# Shaping a nanobody against a helix-turn-helix regulator

The target is a helix-turn-helix transcriptional regulator from Enterobacteriaceae. Its site is largely helical, mixing hydrophobic side chains with charged ones. All structures and binding outcomes here are computational estimates, and none has been measured.

Target sequence: MTGFELRLWRRGFDWSQERAAEELGISVRSYITYESHEPPRIIALAALALEKKVNGRSDTDFLKWRQEHKLTQTNAAKMLGVSLRCYIDYEKIKAPYFACLAIHALEGANKFLI

Starting nanobody: EVQLVESGGGVVQPGGSLRLSCAASGFTFDDAALYWYRQAAGIERELIASIHSSGRTYYVDSVKGRFTISRDNSENTMYLQMNSLRAEDTGLYYCAALAVVILGIGVVTIKTYWGQGTLVTVSS

Co-folded model of the target and the binder:
């Protein structure tokens, strides 16, 4: 996802940048930067989850999610586009709202069978 | 497999109208943002219109007031109604969608899917 595509996503809701940042659970300064550049994968996933009208859960169990998909912590971090340390913190401590949104986008994703 | 198939292109006189269709499959259409792009000869593809999953629309200034994007979620189809066509509207028209793609364990990307395009020629 490009910064321009993120802008189109926000405009599709008729949202200000401030409102889009609030809905993703990030600072408005970070959101403005992402529209000018490429958003991190986890932010792009969170934005696409909001397209699906998914109820984000602030209490998402990342350990359970990872184990159900038979992922290592390393591979789960790679899927979300975050550092391993960030992913471990999501399992041990309350994850940010955009991380909870992002896994819903992965659960509905198209899969290529290899 | 994601597929986007455009149709409805043709030859039309200036001031004429055409209606383009984009039939979609292989993803949850209702949840997707959809786009129309056009490409004139020797120029990069340009966005001309988009439609959000909510039905909200965006248009570039050059087509605003002349083109109308719409979607029919029951038919998995997006439309572009083009009115008051001009010579500069000549080009190859593409539909596009953004999707999350899992390519393998720990391999995730966000990919733009493109149709093959439908040709619109505006000439007297």
């Amino acid at each position: 996802m490009t910064g321009f595509e993120l802008r189109l996503w926000r405009r599709g809701f008729d949202w200000s940048q401030e409102r889009a940042a609030e809905e993703l659970g990030i600072s408005v300064r970070s959101y403005i930067t992402y529209e000018s550049h490429e958003p991190p994968r986890i932010i792009a996933l969170a934005a696409l989850a909001l397209e699906k009208k998914v109820n984000g859960r602030s209490d998402t169990d990342f350990l359970k999610w990872r184990q159900e998909h038979k992922l290592t912590q390393t591979n789960a971090a790679k899927m979300l586009g975050v550092s391993l340390r960030c992913y471990i913190d999501y399992e041990k401590i309350k994850a940010p709202y955009f991380a909870c949104l992002a896994i819903h986008a992965l659960e509905g994703a198209n899969k290529f069978l290899i | 497999e994601v597929q986007l198939v455009e149709s409805g292109g043709g030859v039309v006189q200036p001031g004429g109208s055409l209606r383009l269709s984009c039939a979609a499959s292989g993803f949850t259409f209702d949840d997707a943002a959809l786009y129309w792009y056009r490409q004139a000869a020797g120029i990069e593809r340009e966005l001309i219109a988009s439609i959000h999953s909510s039905g909200r629309t965006y248009y570039v200034d050059s087509v605003k007031g002349r083109f109308t994007i719409s979607r029919d979620n029951s038919e998995n189809t997006m439309y572009l109604q083009m009115n008051s066509l001009r010579a500069e509207d000549t080009g190859l028209y593409y539909c596009a969608a953004l999707a999350v793609v899992i390519l393998g364990i720990g391999v995730v990307t966000i990919k733009t899917y493109w149709g093959q395009g439908t040709l619109v020629t505006v000439s007297s």

Numbering runs sequentially along each chain, without an antibody scheme. Of the binder's loops, CDR1 initially meets target Lys52, CDR2 covers target Leu8, Arg11, Gly12, Phe13 and Glu51, and CDR3 spreads over a hydrophobic surface including target Leu45, Leu48, Met79 and Leu106. Each design adds one binder mutation to the best sequence so far, called the reference.

## CDR3 and the hydrophobic surface

The first design changes Ile110 to Val. The isoleucine rests against target Ala44, Leu45 and Leu48. Given this mutation, the binder is predicted to bind better, and Val110 is carried forward. Valine gives up target Leu48, keeps the other contacts and forms a backbone-to-backbone hydrogen bond with target Met1. The smaller side chain may let the main chains approach each other.

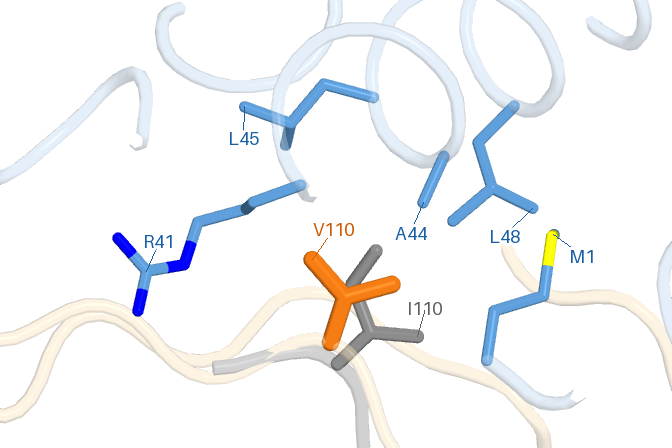
Ile110 to Val, with the old side chain gray, the new one orange, and target Met1, Arg41, Ala44, Leu45 and Leu48 blue. Here and below, any dashes link polar atoms that lie close in one sampled model; only those that persist from model to model count as bonds in the text.

Next comes Val101 to Pro, at a position now without a consistent target contact. This variant is predicted to fall far short of the reference. Proline only grazes target Ala109, while binder Val100 loses target Leu45 and binder Ile102 loses target Met79. The ring probably constrains the backbone in a way that misplaces its neighbours.

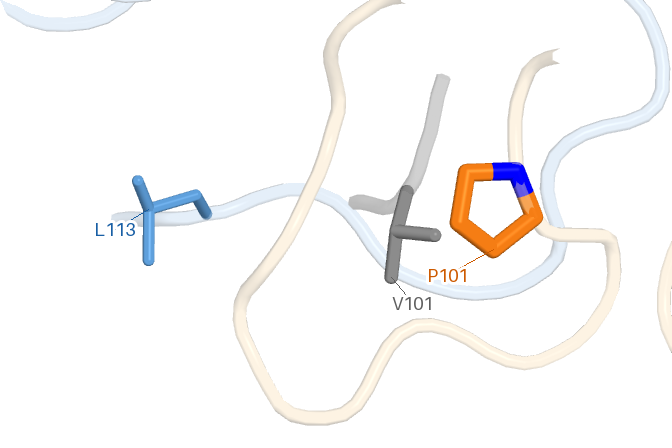
Val101 to Pro, shown with target Leu113.

## CDR1 beside target Lys52

Asp31 to Glu lengthens a side chain that lies against target Lys52 and forms a salt bridge with it. The modelled interaction suffers. Glutamate keeps the bridge and reaches target Gly108, but binder Thr28 loses its hydrogen bond to that glycine's backbone, and binder His52 loses contacts with target Leu8 and Trp9. The added length may unsettle nearby residues.

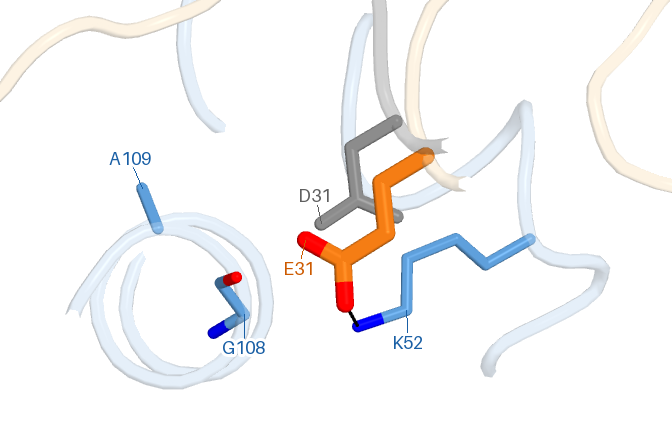
Asp31 to Glu, with target Lys52, Gly108 and Ala109.

Asp31 to Asn instead removes the charge facing target Lys52 while preserving size. With this mutation, the binder is expected to bind better, and it becomes the reference. Asparagine still lies against the lysine and hydrogen-bonds to both it and the backbone of target Gly108. An amide can donate hydrogen bonds as well as accept them, which may matter more here than a salt bridge.

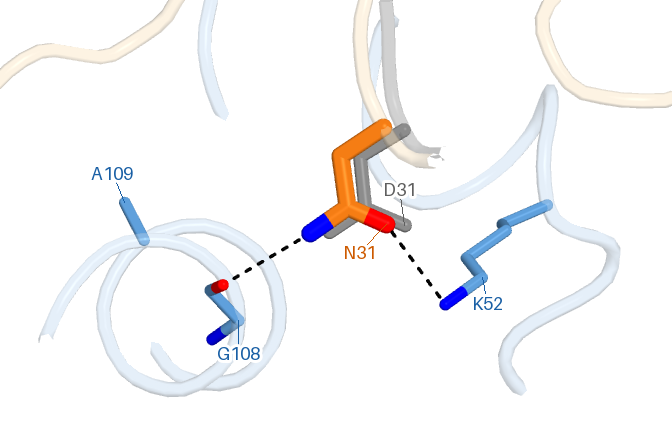
Asp31 to Asn, with target Lys52, Gly108 and Ala109.

## CDR3 and CDR1 around the target's C-terminal end

Ile102 to Phe enlarges a residue nestled among target Met79, Leu106, Ala109, Asn110 and Leu113. In the prediction, it underperforms the reference by a wide margin. Phenylalanine loses target Asn110 and Leu113, and binder Val100 parts from target Ala109. A flat ring seems a poor substitute for the branched aliphatic shape.

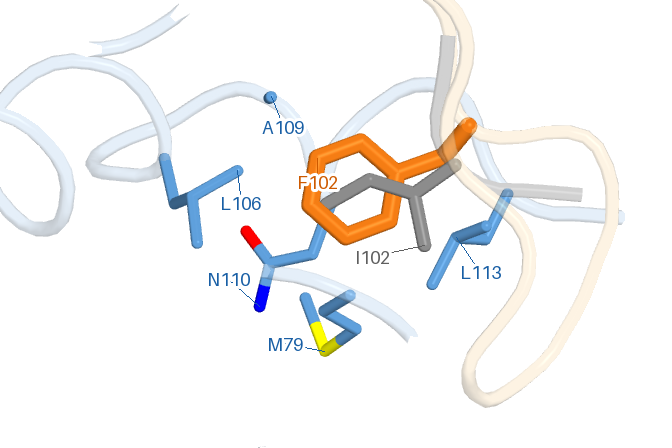
Ile102 to Phe, among target Met79, Leu106, Ala109, Asn110 and Leu113.

Asp30 to Glu extends a side chain that only brushes target Lys52. The computed interaction weakens. Glutamate forms a salt bridge with the lysine, but binder Ser54 loses a hydrogen bond to the backbone of target Glu51. The new ion pair may not repay the cost of shedding water and fixing a flexible side chain.

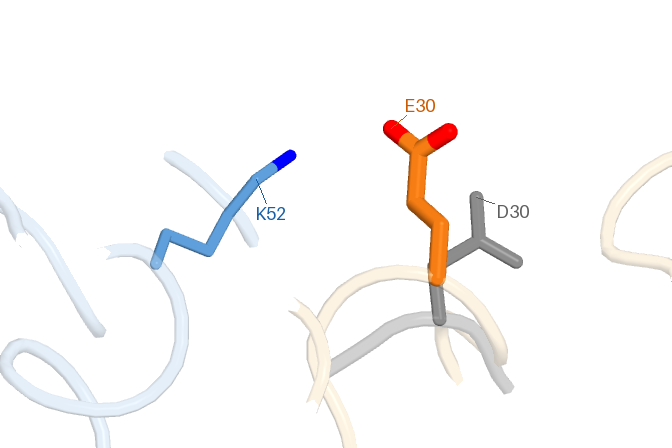
Asp30 to Glu, with target Lys52.

Phe27 to Tyr adds a hydroxyl to a ring in marginal contact with target Phe112. If the binder carries it, much poorer binding is expected. Tyrosine settles against target Asn110, and binder Val2 and Val101 reach target Phe112. However, binder Asn31 loses its hydrogen bond to target Lys52, and binder Ile102 leaves target Met79, suggesting that the rearrangement costs more than it gains.

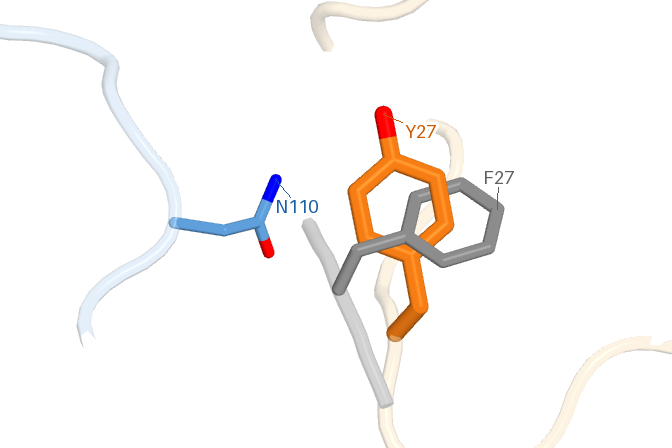
Phe27 to Tyr beside target Asn110, with the old binder laid onto the new pose.

## CDR2 and the middle of CDR3

Ser53 to Pro replaces a residue that touches target Glu51 and hydrogen-bonds to the backbone of target Lys52. Its predicted binding roughly matches the reference, which keeps serine. Proline still touches target Glu51, while binder Ser54 trades a main-chain hydrogen bond with that glutamate for one to its side chain. Binder His52 loses target Gly12 and Phe13. The gains and losses apparently balance.

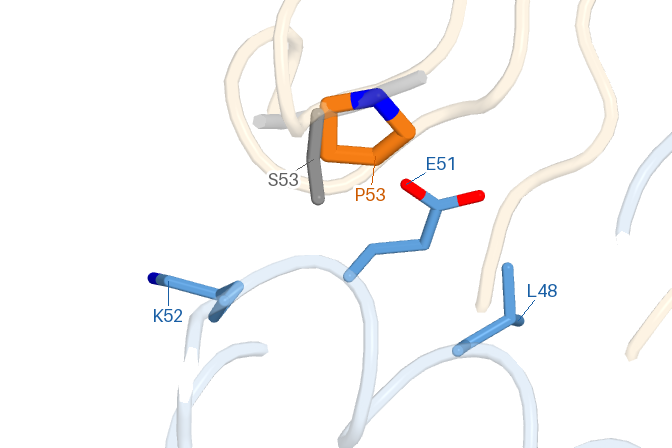
Ser53 to Pro, with target Leu48, Glu51 and Lys52.

Leu103 to Asp puts a charge at a position with no lasting target contact. The modelled interaction suffers greatly. Aspartate finds no partner either, while binder Ile102 loses target Met79 and binder Ile105 loses target Asn75. Direct contacts at this position do not explain the drop, so the leucine may support the loop's shape.

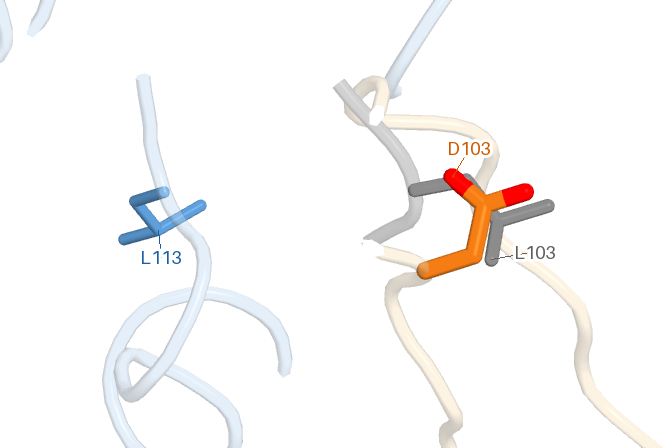
Leu103 to Asp, shown with target Leu113.

Ser53 to Asp makes an acid of the serine that meets target Glu51 and the Lys52 backbone. A binder with this mutation is predicted to bind worse. Aspartate only skims those residues, and binder Ser54 loses its hydrogen bonding to the target Glu51 backbone. Repulsion from that glutamate is a plausible cause.

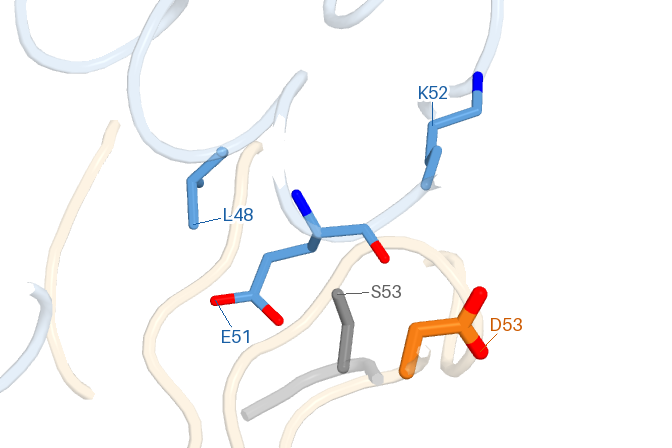
Ser53 to Asp, with target Leu48, Glu51 and Lys52.

## CDR3 packing and the CDR1 edge

Val108 to Ile enlarges a residue that contacts target Arg41, Met79 and Leu106 and hydrogen-bonds to the arginine through its own backbone. The variant trails the reference in predicted binding. Isoleucine loses both the hydrogen bond and target Leu106, perhaps because the extra bulk lifts this stretch of loop.

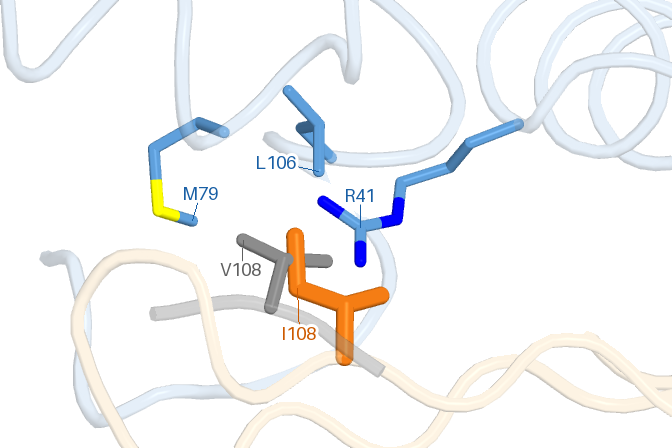
Val108 to Ile, with target Arg41, Met79 and Leu106.

Gly26 to Ala adds a methyl group where the binder makes no regular contact. The computed interaction is poorer. Alanine just reaches target Phe112, and binder Phe27 and Thr28 engage target Asn110, but binder Ile102 loses target Leu113. Glycine's backbone freedom may be useful here, though the contacts give no clear explanation.

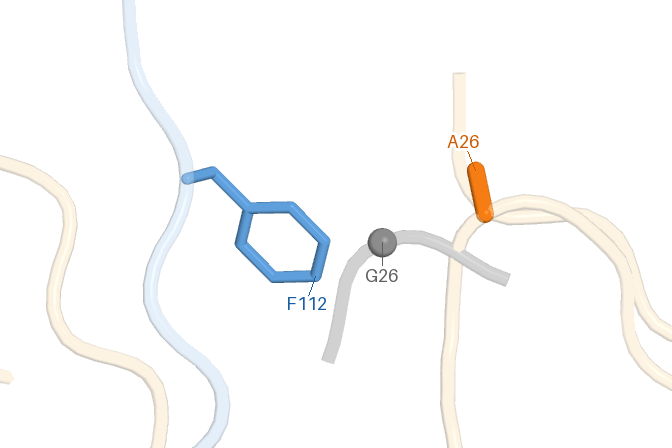
Gly26 to Ala, with target Phe112.

Val100 to Ile adds a carbon to a side chain seated on target Leu45, Leu48 and Ala109. Given this mutation, the binder is expected to bind better, and Ile100 joins the reference. Isoleucine keeps those partners and adds target Ala105, probably filling spare hydrophobic space. Binder Thr28 and His52 gain hydrogen bonds to the backbones of target Asn110 and Leu8, respectively, although binder Asn31 lets go of target Lys52.

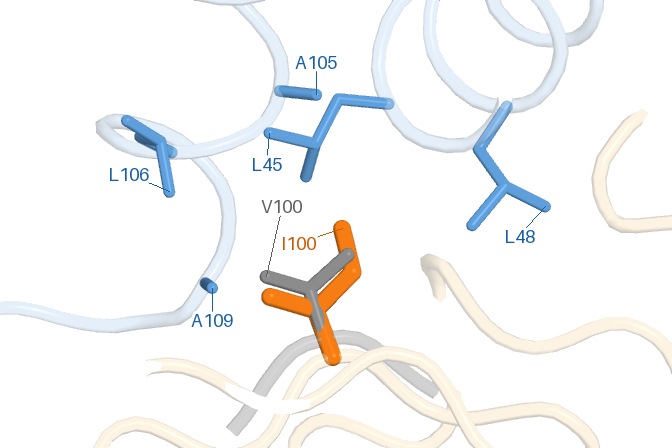
Val100 to Ile, among target Leu45, Leu48, Ala105, Leu106 and Ala109.

Val110 to Leu alters the residue that pairs its backbone with target Met1 and now touches target Arg41, Ala44 and Leu45. The prediction places it far below the reference. No reliable binding arrangement emerges, so its contacts are unknown. One possibility is that this spot prefers a compact side chain branching close to the backbone.

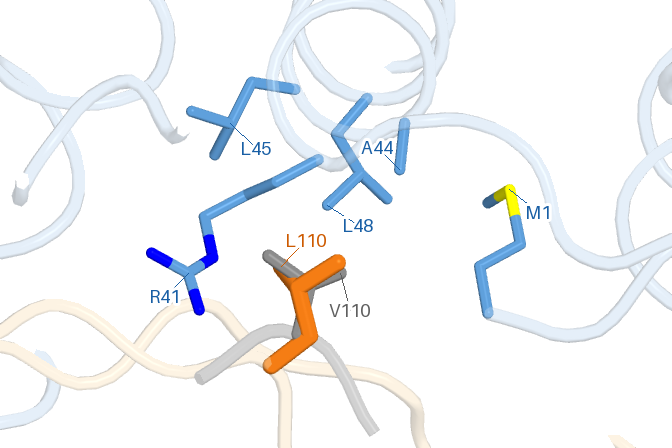
Val110 to Leu, with target Met1, Arg41, Ala44, Leu45 and Leu48.

## The polar and hydrophobic sides of the site

Ser54 to Glu replaces a side chain that touches and hydrogen-bonds to target Glu51. The predicted interaction suffers. The new residue pairs its backbone with that of target Glu51 and leans on target Lys52. The whole binder shifts, pulling its Tyr35 and Leu47 off target Leu8, possibly to keep the negative charges apart.

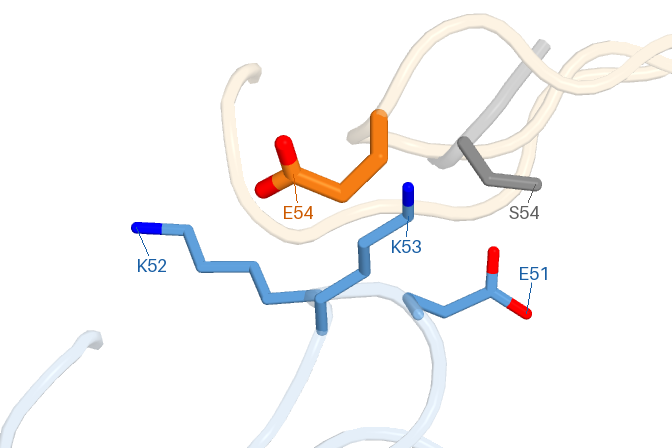
Ser54 to Glu, with target Glu51, Lys52 and Lys53.

Ile102 to Gln introduces polarity at a position that, in the current reference, rests on target Phe112. With glutamine, the binder is predicted to bind far worse. That contact survives, but binder Thr28 and His52 lose their hydrogen bonds to target Asn110 and Leu8. An amide probably suits these hydrophobic surroundings less well than isoleucine.

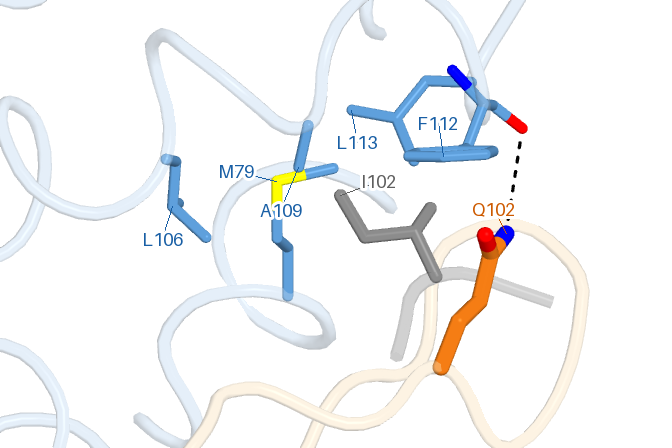
Ile102 to Gln, with target Met79, Leu106, Ala109, Phe112 and Leu113.

Val108 to Pro stiffens the backbone where valine meets target Arg41, Met79 and Leu106. Its computed standing is far beneath the reference. Proline keeps the backbone hydrogen bond to the arginine but no longer packs against it, and the binder moves, taking its Leu47 away from target Phe4 and Leu8. As with isoleucine here, departing from valine's shape seems to disturb a close fit.

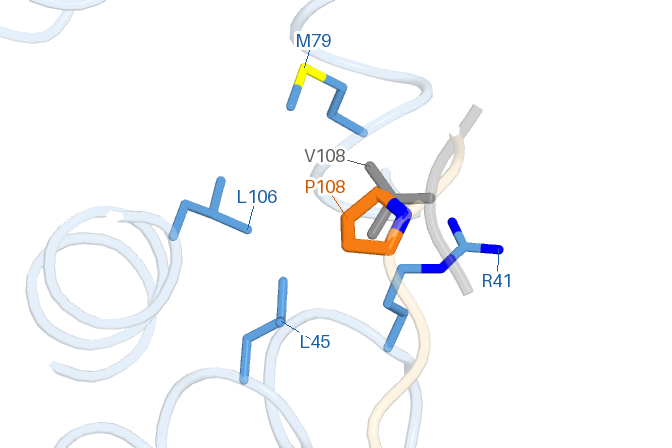
Val108 to Pro, with target Arg41, Leu45, Met79 and Leu106.

Ile102 to Tyr places an aromatic ring where isoleucine touches target Phe112. The modelled interaction deteriorates sharply. Tyrosine keeps that contact and adds target Ala109, yet binder Thr28 loses its bond to target Asn110 and binder Leu47 loses target Phe4 and Leu8. Together with phenylalanine and glutamine, this suggests a need for both modest size and aliphatic character.

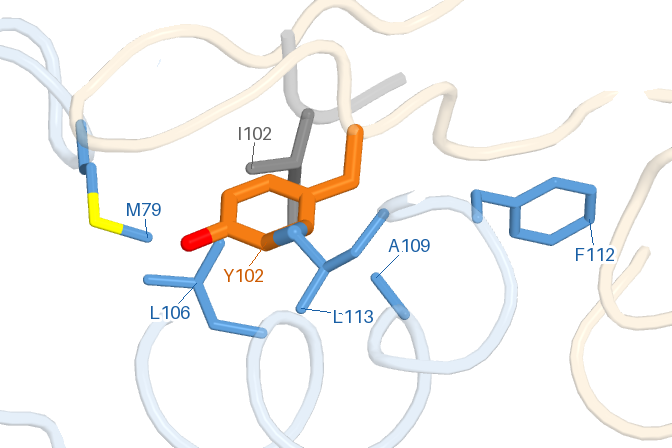
Ile102 to Tyr, with target Met79, Leu106, Ala109, Phe112 and Leu113.

Ser53 to Glu changes a residue now only in light contact with target Leu48, Glu51 and Lys52. If given this mutation, the binder is expected to bind much worse. Glutamate forms a salt bridge with target Lys52, but the binder repositions, its Tyr35 leaving target Leu8 and its Leu47 leaving target Phe4. As with aspartate, an acid near target Glu51 appears hard to accommodate.

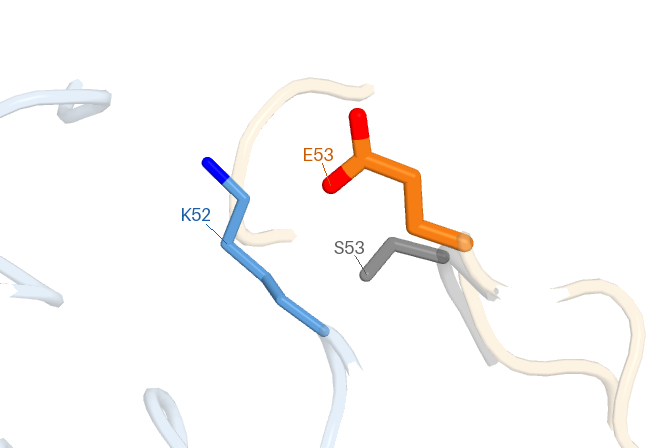
Ser53 to Glu beside target Lys52, with the old binder laid onto the new pose.

## The whole interface

The best design combines Ile110 to Val, Asp31 to Asn and Val100 to Ile. It is predicted to bind far better than the start, and its interface is modelled with confidence.

Final nanobody: EVQLVESGGGVVQPGGSLRLSCAASGFTFDNAALYWYRQAAGIERELIASIHSSGRTYYVDSVKGRFTISRDNSENTMYLQMNSLRAEDTGLYYCAALAIVILGIGVVTVKTYWGQGTLVTVSS

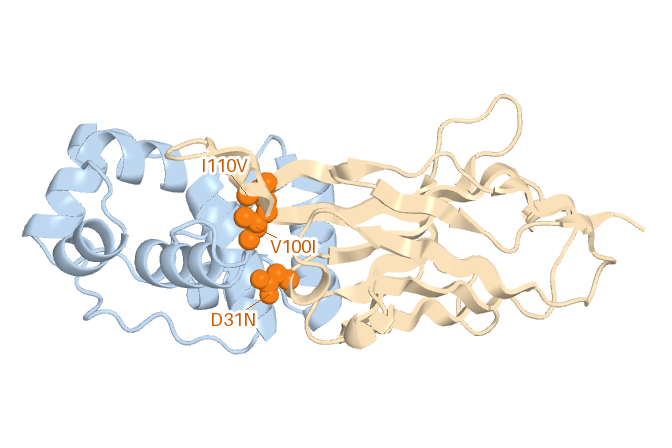
The final complex, with the target pale blue, the binder pale orange and the side chains that differ from the start as orange spheres.

The predictions favor a CDR3 with closely sized, branched aliphatic side chains. Binder Ile100 covers target Leu45, Leu48, Ala105 and Ala109, and binder Ile102 meets target Phe112. The smaller valine suits binder positions 108 and 110, whose backbones hydrogen-bond to target Arg41 and Met1. Binder Tyr35, Leu47, His52 and Tyr58 gather around target Leu8, though none of them is varied here.

On the polar side, the predictions favor small neutral binder residues: asparagine at 31, serine or proline at 53, and serine at 54, with binder Arg56 supplying a positive partner for target Glu51. They disfavor acids at binder positions 53, 54 and 103, proline at 101 and 108, aromatic or polar replacements at 102, and added bulk at 26, 27, 30, 108 and 110. Reaching for target Lys52 with a glutamate consistently lowers predicted binding, so a new contact is best judged alongside whatever it displaces.